User: The target is a bacterial HEPN domain-containing protein: MNLLTLEWVEKAEGDLVTARREYHARKSPNYDAVCFHTQQAAEKYLKAFLQERGNPIPRVHSLIELLAIISNHDASFMLIQADLNLMEGYGVQFRYPGFSADKAEAKAALLAAERVCSFVRVKLNL

The starting nanobody is: DVQLQASGGGSVQAGGSLRLSCVASQNIVRKSIMGWYRQVPGSQRERVALIHEDRTSYAGSVEGRFTISRDNAKNSIYLQMNNLKPEDSAVYYCRAETSYVYWGQGTQVTVSS

The two are predicted to dock like this:
């Protein structure tokens, strides 16, 4: 495996660990942070896949744009489209004042991220 | 070593139904990317349906007519094929993707007008 790919995976796993820890925090969990870190984990895993294939790493943060690029090479990634759509929507929504994630939204984002990361790990032979 | 055993093919009239089964020799169905592909002579294998965890994906030509499912306890996946058309005639292959890609030997589906 490419060393840069492993760095992407390591960073993504760090985000996923942070999201899990924050979701389960006993005192004052920050559900916006859960949604942020789940989106970051998914983005980094998708970029890890592009890195391992030797594709250029696009300067985009949109999960849906990354999915479109990747799907041209591997259509099986459409399996995670719904999970990516969910996390993308939350990432946009909860950036602005007056909008905050609740526990249920954070849980949905965490489950979506777990499914995405599990899928990409298969693709990376991890 | 993982082996995939596909079955359930046969001959059917257009508009009919068939159900394909694929049994894996090891306990891999729950965590793998599983799927059905098909091939007519002289063409590449084409993706028909995929399943991973609770997510499914279908080729446009079969969406609404075919349903992929799994039974983790039986280490199996299935393809329910309804409203079959002559264009669905092919050898159908089960595929499992883990750290490696495994293929079954295929099962023939023939749909007559």
């Amino acid at each position: 495996m490419n060393l840069l790919t492993l760095e992407w995976v390591e960073k993504a796993e760090g985000d996923l660990v942070t999201a899990r820890r924050e979701y389960h925090a006993r005192k004052s969990p920050n559900y916006d942070a859960v949604c942020f870190h789940t989106q970051q984990a998914a983005e980094k895993y998708l970029k890890a896949f592009l890195q391992e294939r030797g594709n250029p790493i696009p300067r985009v943060h949109s999960l849906i744009e990354l999915l479109a690029i990747i799907s041209n090479h591997d259509a099986s990634f459409m399996l995670i489209q719904a999970d990516l759509n969910l996390m993308e929507g939350y990432g946009v929504q909860f950036r602005y004042p007056g909008f905050s994630a609740d526990k249920a939204e954070a849980k949905a984002a965490l489950l979506a991220a777990e499914r995405v990361c599990s899928f990409v790990r298969v693709k990376l032979n991890l | 070593d993982v082996q995939l055993q596909a079955s359930g093919g046969g001959s059917v009239q257009a508009g009919g139904s068939l159900r394909l089964s694929c049994v894996a020799s090891q306990n891999i169905v729950r965590k793998s990317i599983m799927g059905w592909y098909r091939q007519v002579p002289g063409s590449q294998r084409e993706r028909v349906a995929l399943i991973h965890e609770d997510r499914t994906s279908y080729a446009g030509s079969v969406e609404g007519r075919f349903t992929i499912s799994r039974d983790n306890a039986k280490n199996s996946i299935y393809l329910q094929m309804n409203n079959l058309k002559p264009e669905d005639s092919a050898v159908y292959y089960c595929r499992a993707e883990t750290s490696y890609v495994y293929w079954g030997q295929g099962t023939q589906v023939t749909v007559s007008s």

Where do they meet?

Advisor: On a mostly helical patch of the target, including hydrophobic Leu79, Phe119 and Val122 and charged Asp83, Arg115 and Lys123. Both chains are numbered sequentially, without an antibody numbering scheme. All structures and binding changes here are computed, not measured.

User: The binder's Ile33, in CDR1, packs against Phe119, Val122 and Lys123. Its Arg55, in CDR2, touches Leu79 and forms a salt bridge with Asp83, though near positive Arg115. Would Ile33Met with Arg55Asn make the binder better?

Advisor: Probably not; it looks far worse. No reliable pose emerges. Altered packing or the missing positive charge could be responsible.

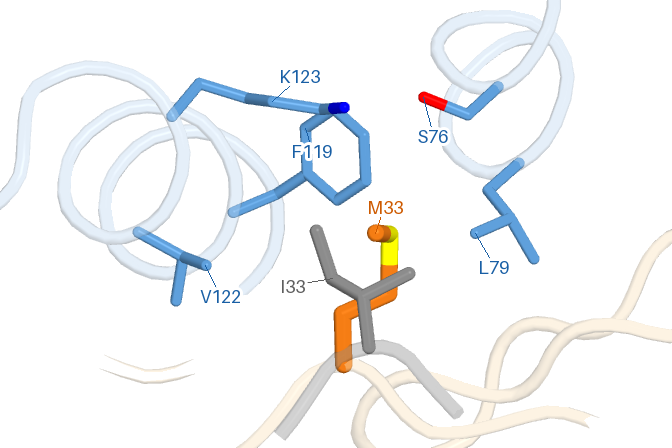
Ile33Met near Phe119, Val122 and Lys123, with the old side chain gray, the new one orange and target residues blue. Throughout, dashed lines are the polar contacts of just the one model drawn; the text goes by what most predictions agree on, which may be fewer bonds.

User: The binder's Lys31, in CDR1, only grazes Val122. Is binding diminished in the Lys31Ile variant?

Advisor: Yes, it is predicted to be diminished. The binder cannot be placed with confidence, which so small a contact doesn't explain.

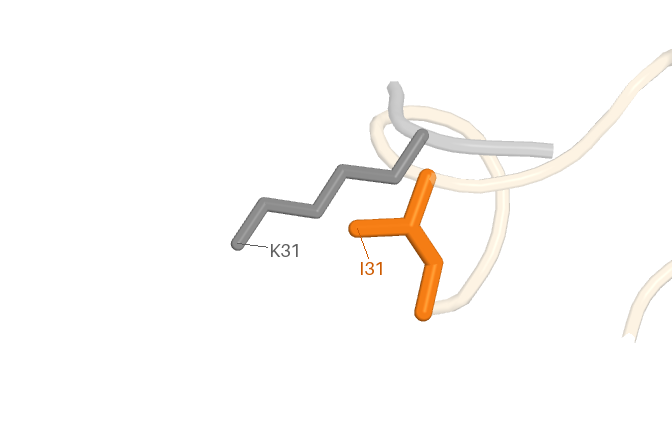
Lys31Ile, with no target residue close enough to draw.

User: In CDR2, Glu53 hydrogen-bonds to the target's Ser118. How's binding affected by Glu53Val?

Advisor: Negatively, in the prediction, and the pose becomes uncertain. Valine offers neither a hydrogen bond nor a negative charge, which may matter near Arg115.

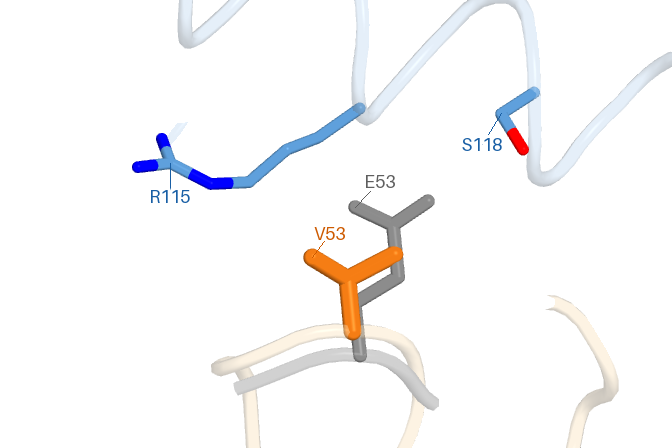
Glu53Val beside the target's Arg115 and Ser118.

User: The binder's Leu50 rests against Ser76 and Leu79. What does Leu50Phe do to affinity?

Advisor: Reduces it, by prediction. No dependable pose is found; perhaps the ring is too bulky here.

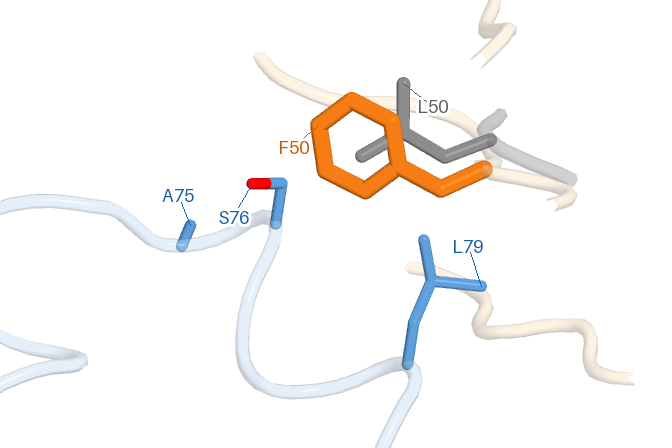
Leu50Phe with the target's Ala75, Ser76 and Leu79.

User: In CDR3, Ser99 hydrogen-bonds to Asn125, on a target loop. Would Ser99Gly make the binder better?

Advisor: Probably, yes, and this becomes the best design so far. Glycine merely brushes Val122 and Asn125. The hydrogen bond seems dispensable, though the contacts don't explain the gain.

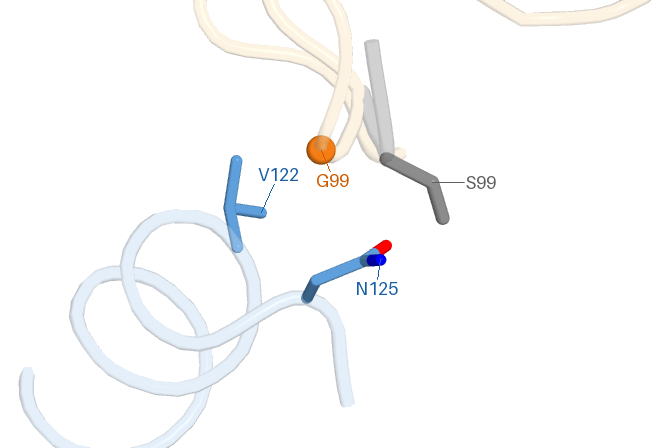
Ser99Gly near the target's Val122 and Asn125.

User: The binder's His52 packs against Ser118 and Phe119, while Gly99 has those faint contacts. Is binding diminished with His52Phe and Gly99Ala?

Advisor: No; it is predicted to be enhanced, and both are kept. Phe52 adds packing against Arg115, while Ala99 just grazes Asn125. The binder's Asp54 gains a salt bridge to Arg115, and Glu53 loses its bond to Ser118. A nonpolar ring plausibly suits Phe119 and the arginine's hydrocarbon stem, but neither substitution can be credited alone.

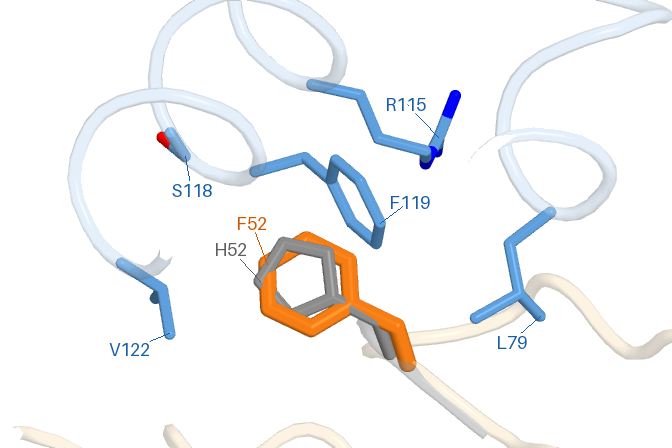
His52Phe among the target's Arg115, Ser118 and Phe119.

User: Thr56, in CDR2, scarcely reaches the target's Leu79. How's binding affected by Thr56Ile?

Advisor: Negatively, as modelled. Isoleucine makes the same marginal contact, leaving the loss unexplained.

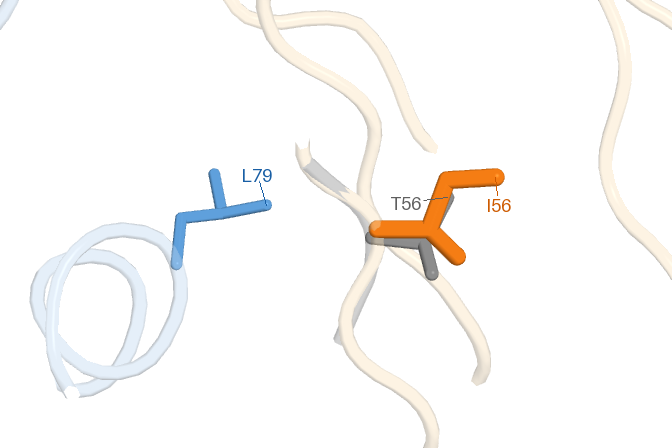
Thr56Ile near the target's Leu79.

User: The binder's Phe52 lies against Arg115, Ser118 and Phe119. What does Phe52Tyr do to affinity?

Advisor: It is expected to reduce it. Tyrosine keeps the Ser118 and Phe119 contacts and hydrogen-bonds to the Phe119 backbone, but no longer packs against Arg115. Accommodating the hydroxyl may cost more than the bond repays.

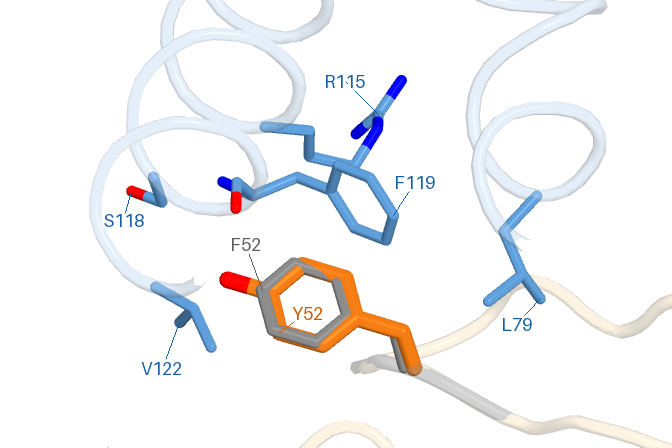
Phe52Tyr with the target's Arg115, Ser118 and Phe119.

User: The binder's Ile51 grazes Leu79, Asp54 pairs with Arg115, and Ala99 brushes Asn125. Would Ile51Val, Asp54Glu and Ala99Val make it better?

Advisor: Probably not; it looks much worse. All three contacts persist, including the salt bridge, so they reveal no cause.

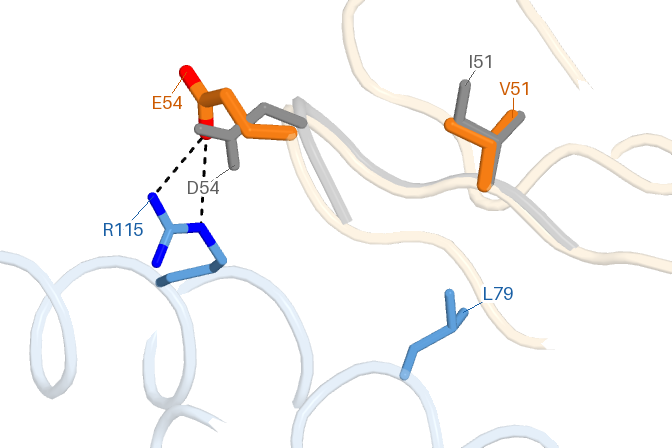
Asp54Glu and Ile51Val near the target's Arg115 and Leu79.

User: The binder's Arg55 packs against Leu79 and Arg115 and pairs with Asp83; Thr56 skims Leu79. Is binding diminished with Arg55Tyr and Thr56Phe?

Advisor: Yes, greatly, the prediction says. Tyr55 packs against Leu79, Ile80, Asp83 and Arg115, and hydrogen-bonds to Asp83 and the Val116 backbone. Phe56 still only skims Leu79. Glu53 regains its Ser118 bond, but the salt bridges from positions 54 and 55 vanish. That may outweigh the new contacts, though Phe56 could also hurt.

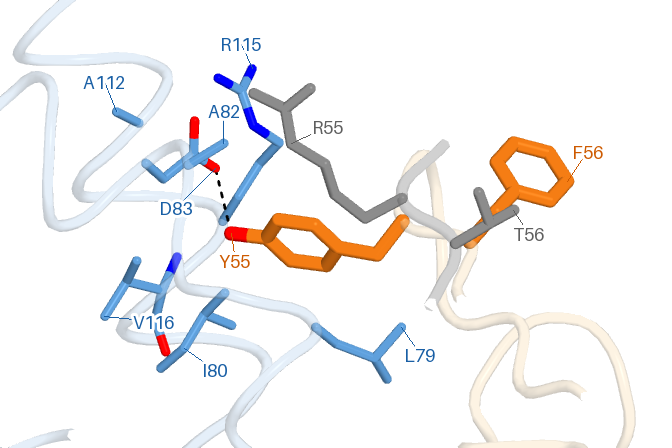
Arg55Tyr and Thr56Phe near the target's Leu79, Asp83 and Arg115.

User: Ser57, in CDR2, rests on the target's Leu79, and Ala99 grazes Asn125. How's binding affected by Ser57Asp with Ala99Ser?

Advisor: It isn't, really, in the prediction, so neither is kept. Asp57 still rests on Leu79, and Ser99 restores the Asn125 hydrogen bond, apparently to little benefit.

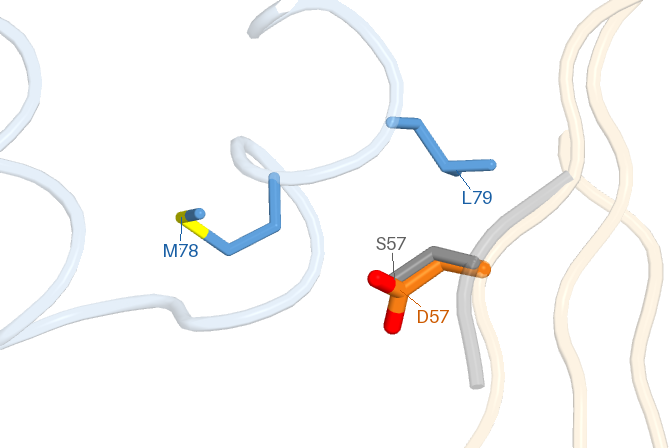
Ser57Asp beside the target's Met78 and Leu79.

User: The binder's Phe52 contacts Arg115, Ser118 and Phe119, and Asp54 pairs with Arg115. What do Phe52His and Asp54Gly do to affinity?

Advisor: Reduce it sharply, as computed. His52 touches Leu79, Ser118 and Phe119, Gly54 makes no lasting contact, and Glu53 bonds to Ser118 again. Both positions let go of Arg115, a likely cause.

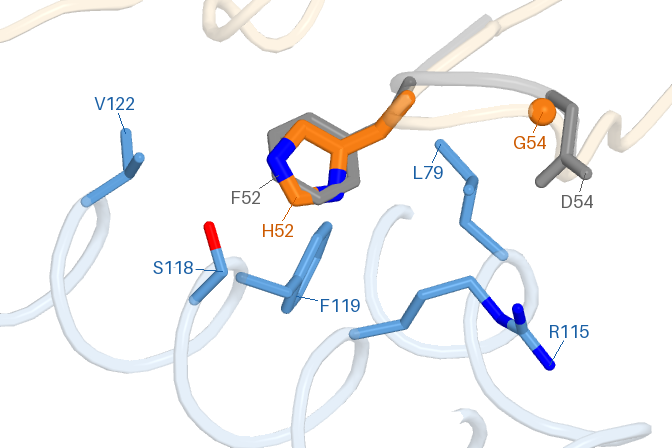
Phe52His and Asp54Gly near the target's Arg115, Ser118 and Phe119.

User: The binder's Leu50 touches Ser76 and Leu79, and Ser57 touches Leu79. Would Leu50Ile with Ser57Tyr make it better?

Advisor: Probably not; it looks unchanged, and neither is kept. Ile50 retains both contacts, Tyr57 adds Met78, and Ala99 settles against Asn125. Position 50 seems to accept a similarly sized aliphatic residue, while the extra packing brings no evident gain.

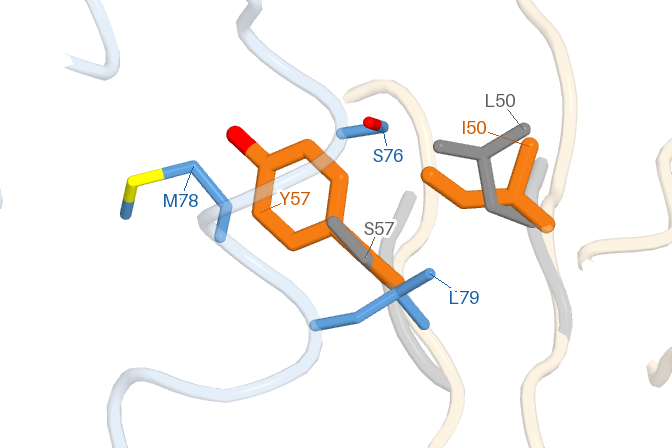
Leu50Ile and Ser57Tyr with the target's Ser76, Met78 and Leu79.

User: With Ser57 still on the target's Leu79, is binding diminished by Ser57Asp alone?

Advisor: No, it is predicted to be undiminished, but no better, so serine stays. Aspartate keeps that contact, suggesting a tolerant position.

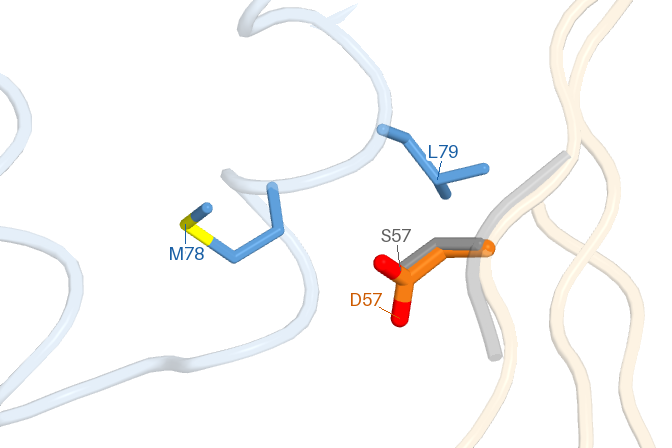
Ser57Asp near the target's Met78 and Leu79.

User: The binder's Leu50 meets Ser76 and Leu79, Ile51 grazes Leu79, and Arg55 touches Leu79 and Arg115 while pairing with Asp83. How's binding affected by Leu50Lys, Ile51Thr and Arg55Ile?

Advisor: Very negatively, by prediction, with no trustworthy pose. Placing a charge against Leu79 and removing the partner of Asp83 are both plausible causes.

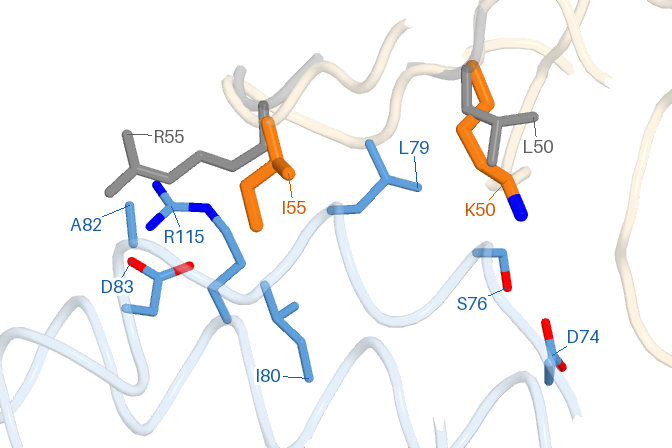
Arg55Ile and Leu50Lys, laid onto the earlier design's pose, near the target's Ser76, Leu79 and Asp83.

User: In CDR1, Ile28 and Ser32 make no stable target contact; Ser57 rests on Leu79. What do Ile28Val, Ser32Gly and Ser57Asp do to affinity?

Advisor: Raise it, in the prediction, and all three are kept. Val28 and Gly32 make no stable contact either, and Asp57 stays on Leu79, so contacts don't explain the gain. Since Ser57Asp alone looks neutral, the CDR1 substitutions probably contribute, perhaps through loop shape.

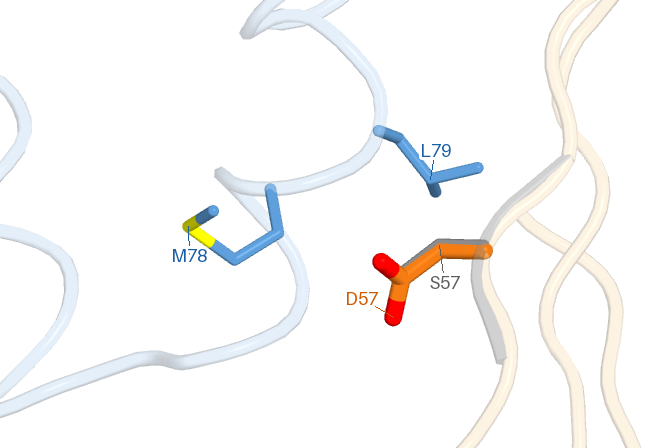
Ser57Asp with the target's Met78 and Leu79.

User: Which design is best overall?

Advisor: That variant, which carries Ile28Val, Ser32Gly, His52Phe, Ser57Asp and Ser99Ala. It is predicted to bind far better than the start, with a confidently modelled interface: DVQLQASGGGSVQAGGSLRLSCVASQNVVRKGIMGWYRQVPGSQRERVALIFEDRTDYAGSVEGRFTISRDNAKNSIYLQMNNLKPEDSAVYYCRAETAYVYWGQGTQVTVSS

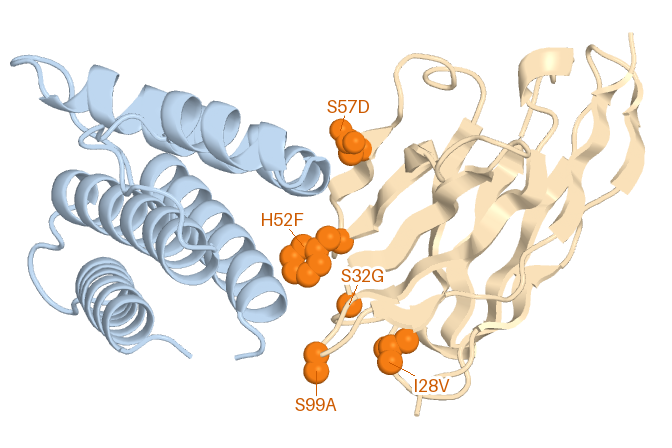
The final complex, with the target pale blue, the binder pale orange and side chains that differ from the start as orange spheres.

User: What does this target want from a binder?

Advisor: The predictions favor a nonpolar center supported by charge pairs. The binder's Phe52 packs against Leu79, Arg115, Ser118 and Phe119, and Ile33 against Phe119, Val122 and Lys123. Position 50 suits leucine, and probably isoleucine, against Ser76 and Leu79.

Around them, the binder's Glu53 and Asp54 both pair with Arg115 in the final design, Arg55 with Asp83, and Glu97 with Lys123. Every variant replacing Arg55 looks far worse, although each carries other substitutions. Position 57 appears permissive, and small residues fare best at 99.

The predictions argue against phenylalanine at 50, tyrosine at 52, valine at 53, and larger hydrophobic residues at 56, as well as isoleucine at 31. Extra contacts or hydrogen bonds alone are a poor guide to predicted affinity here.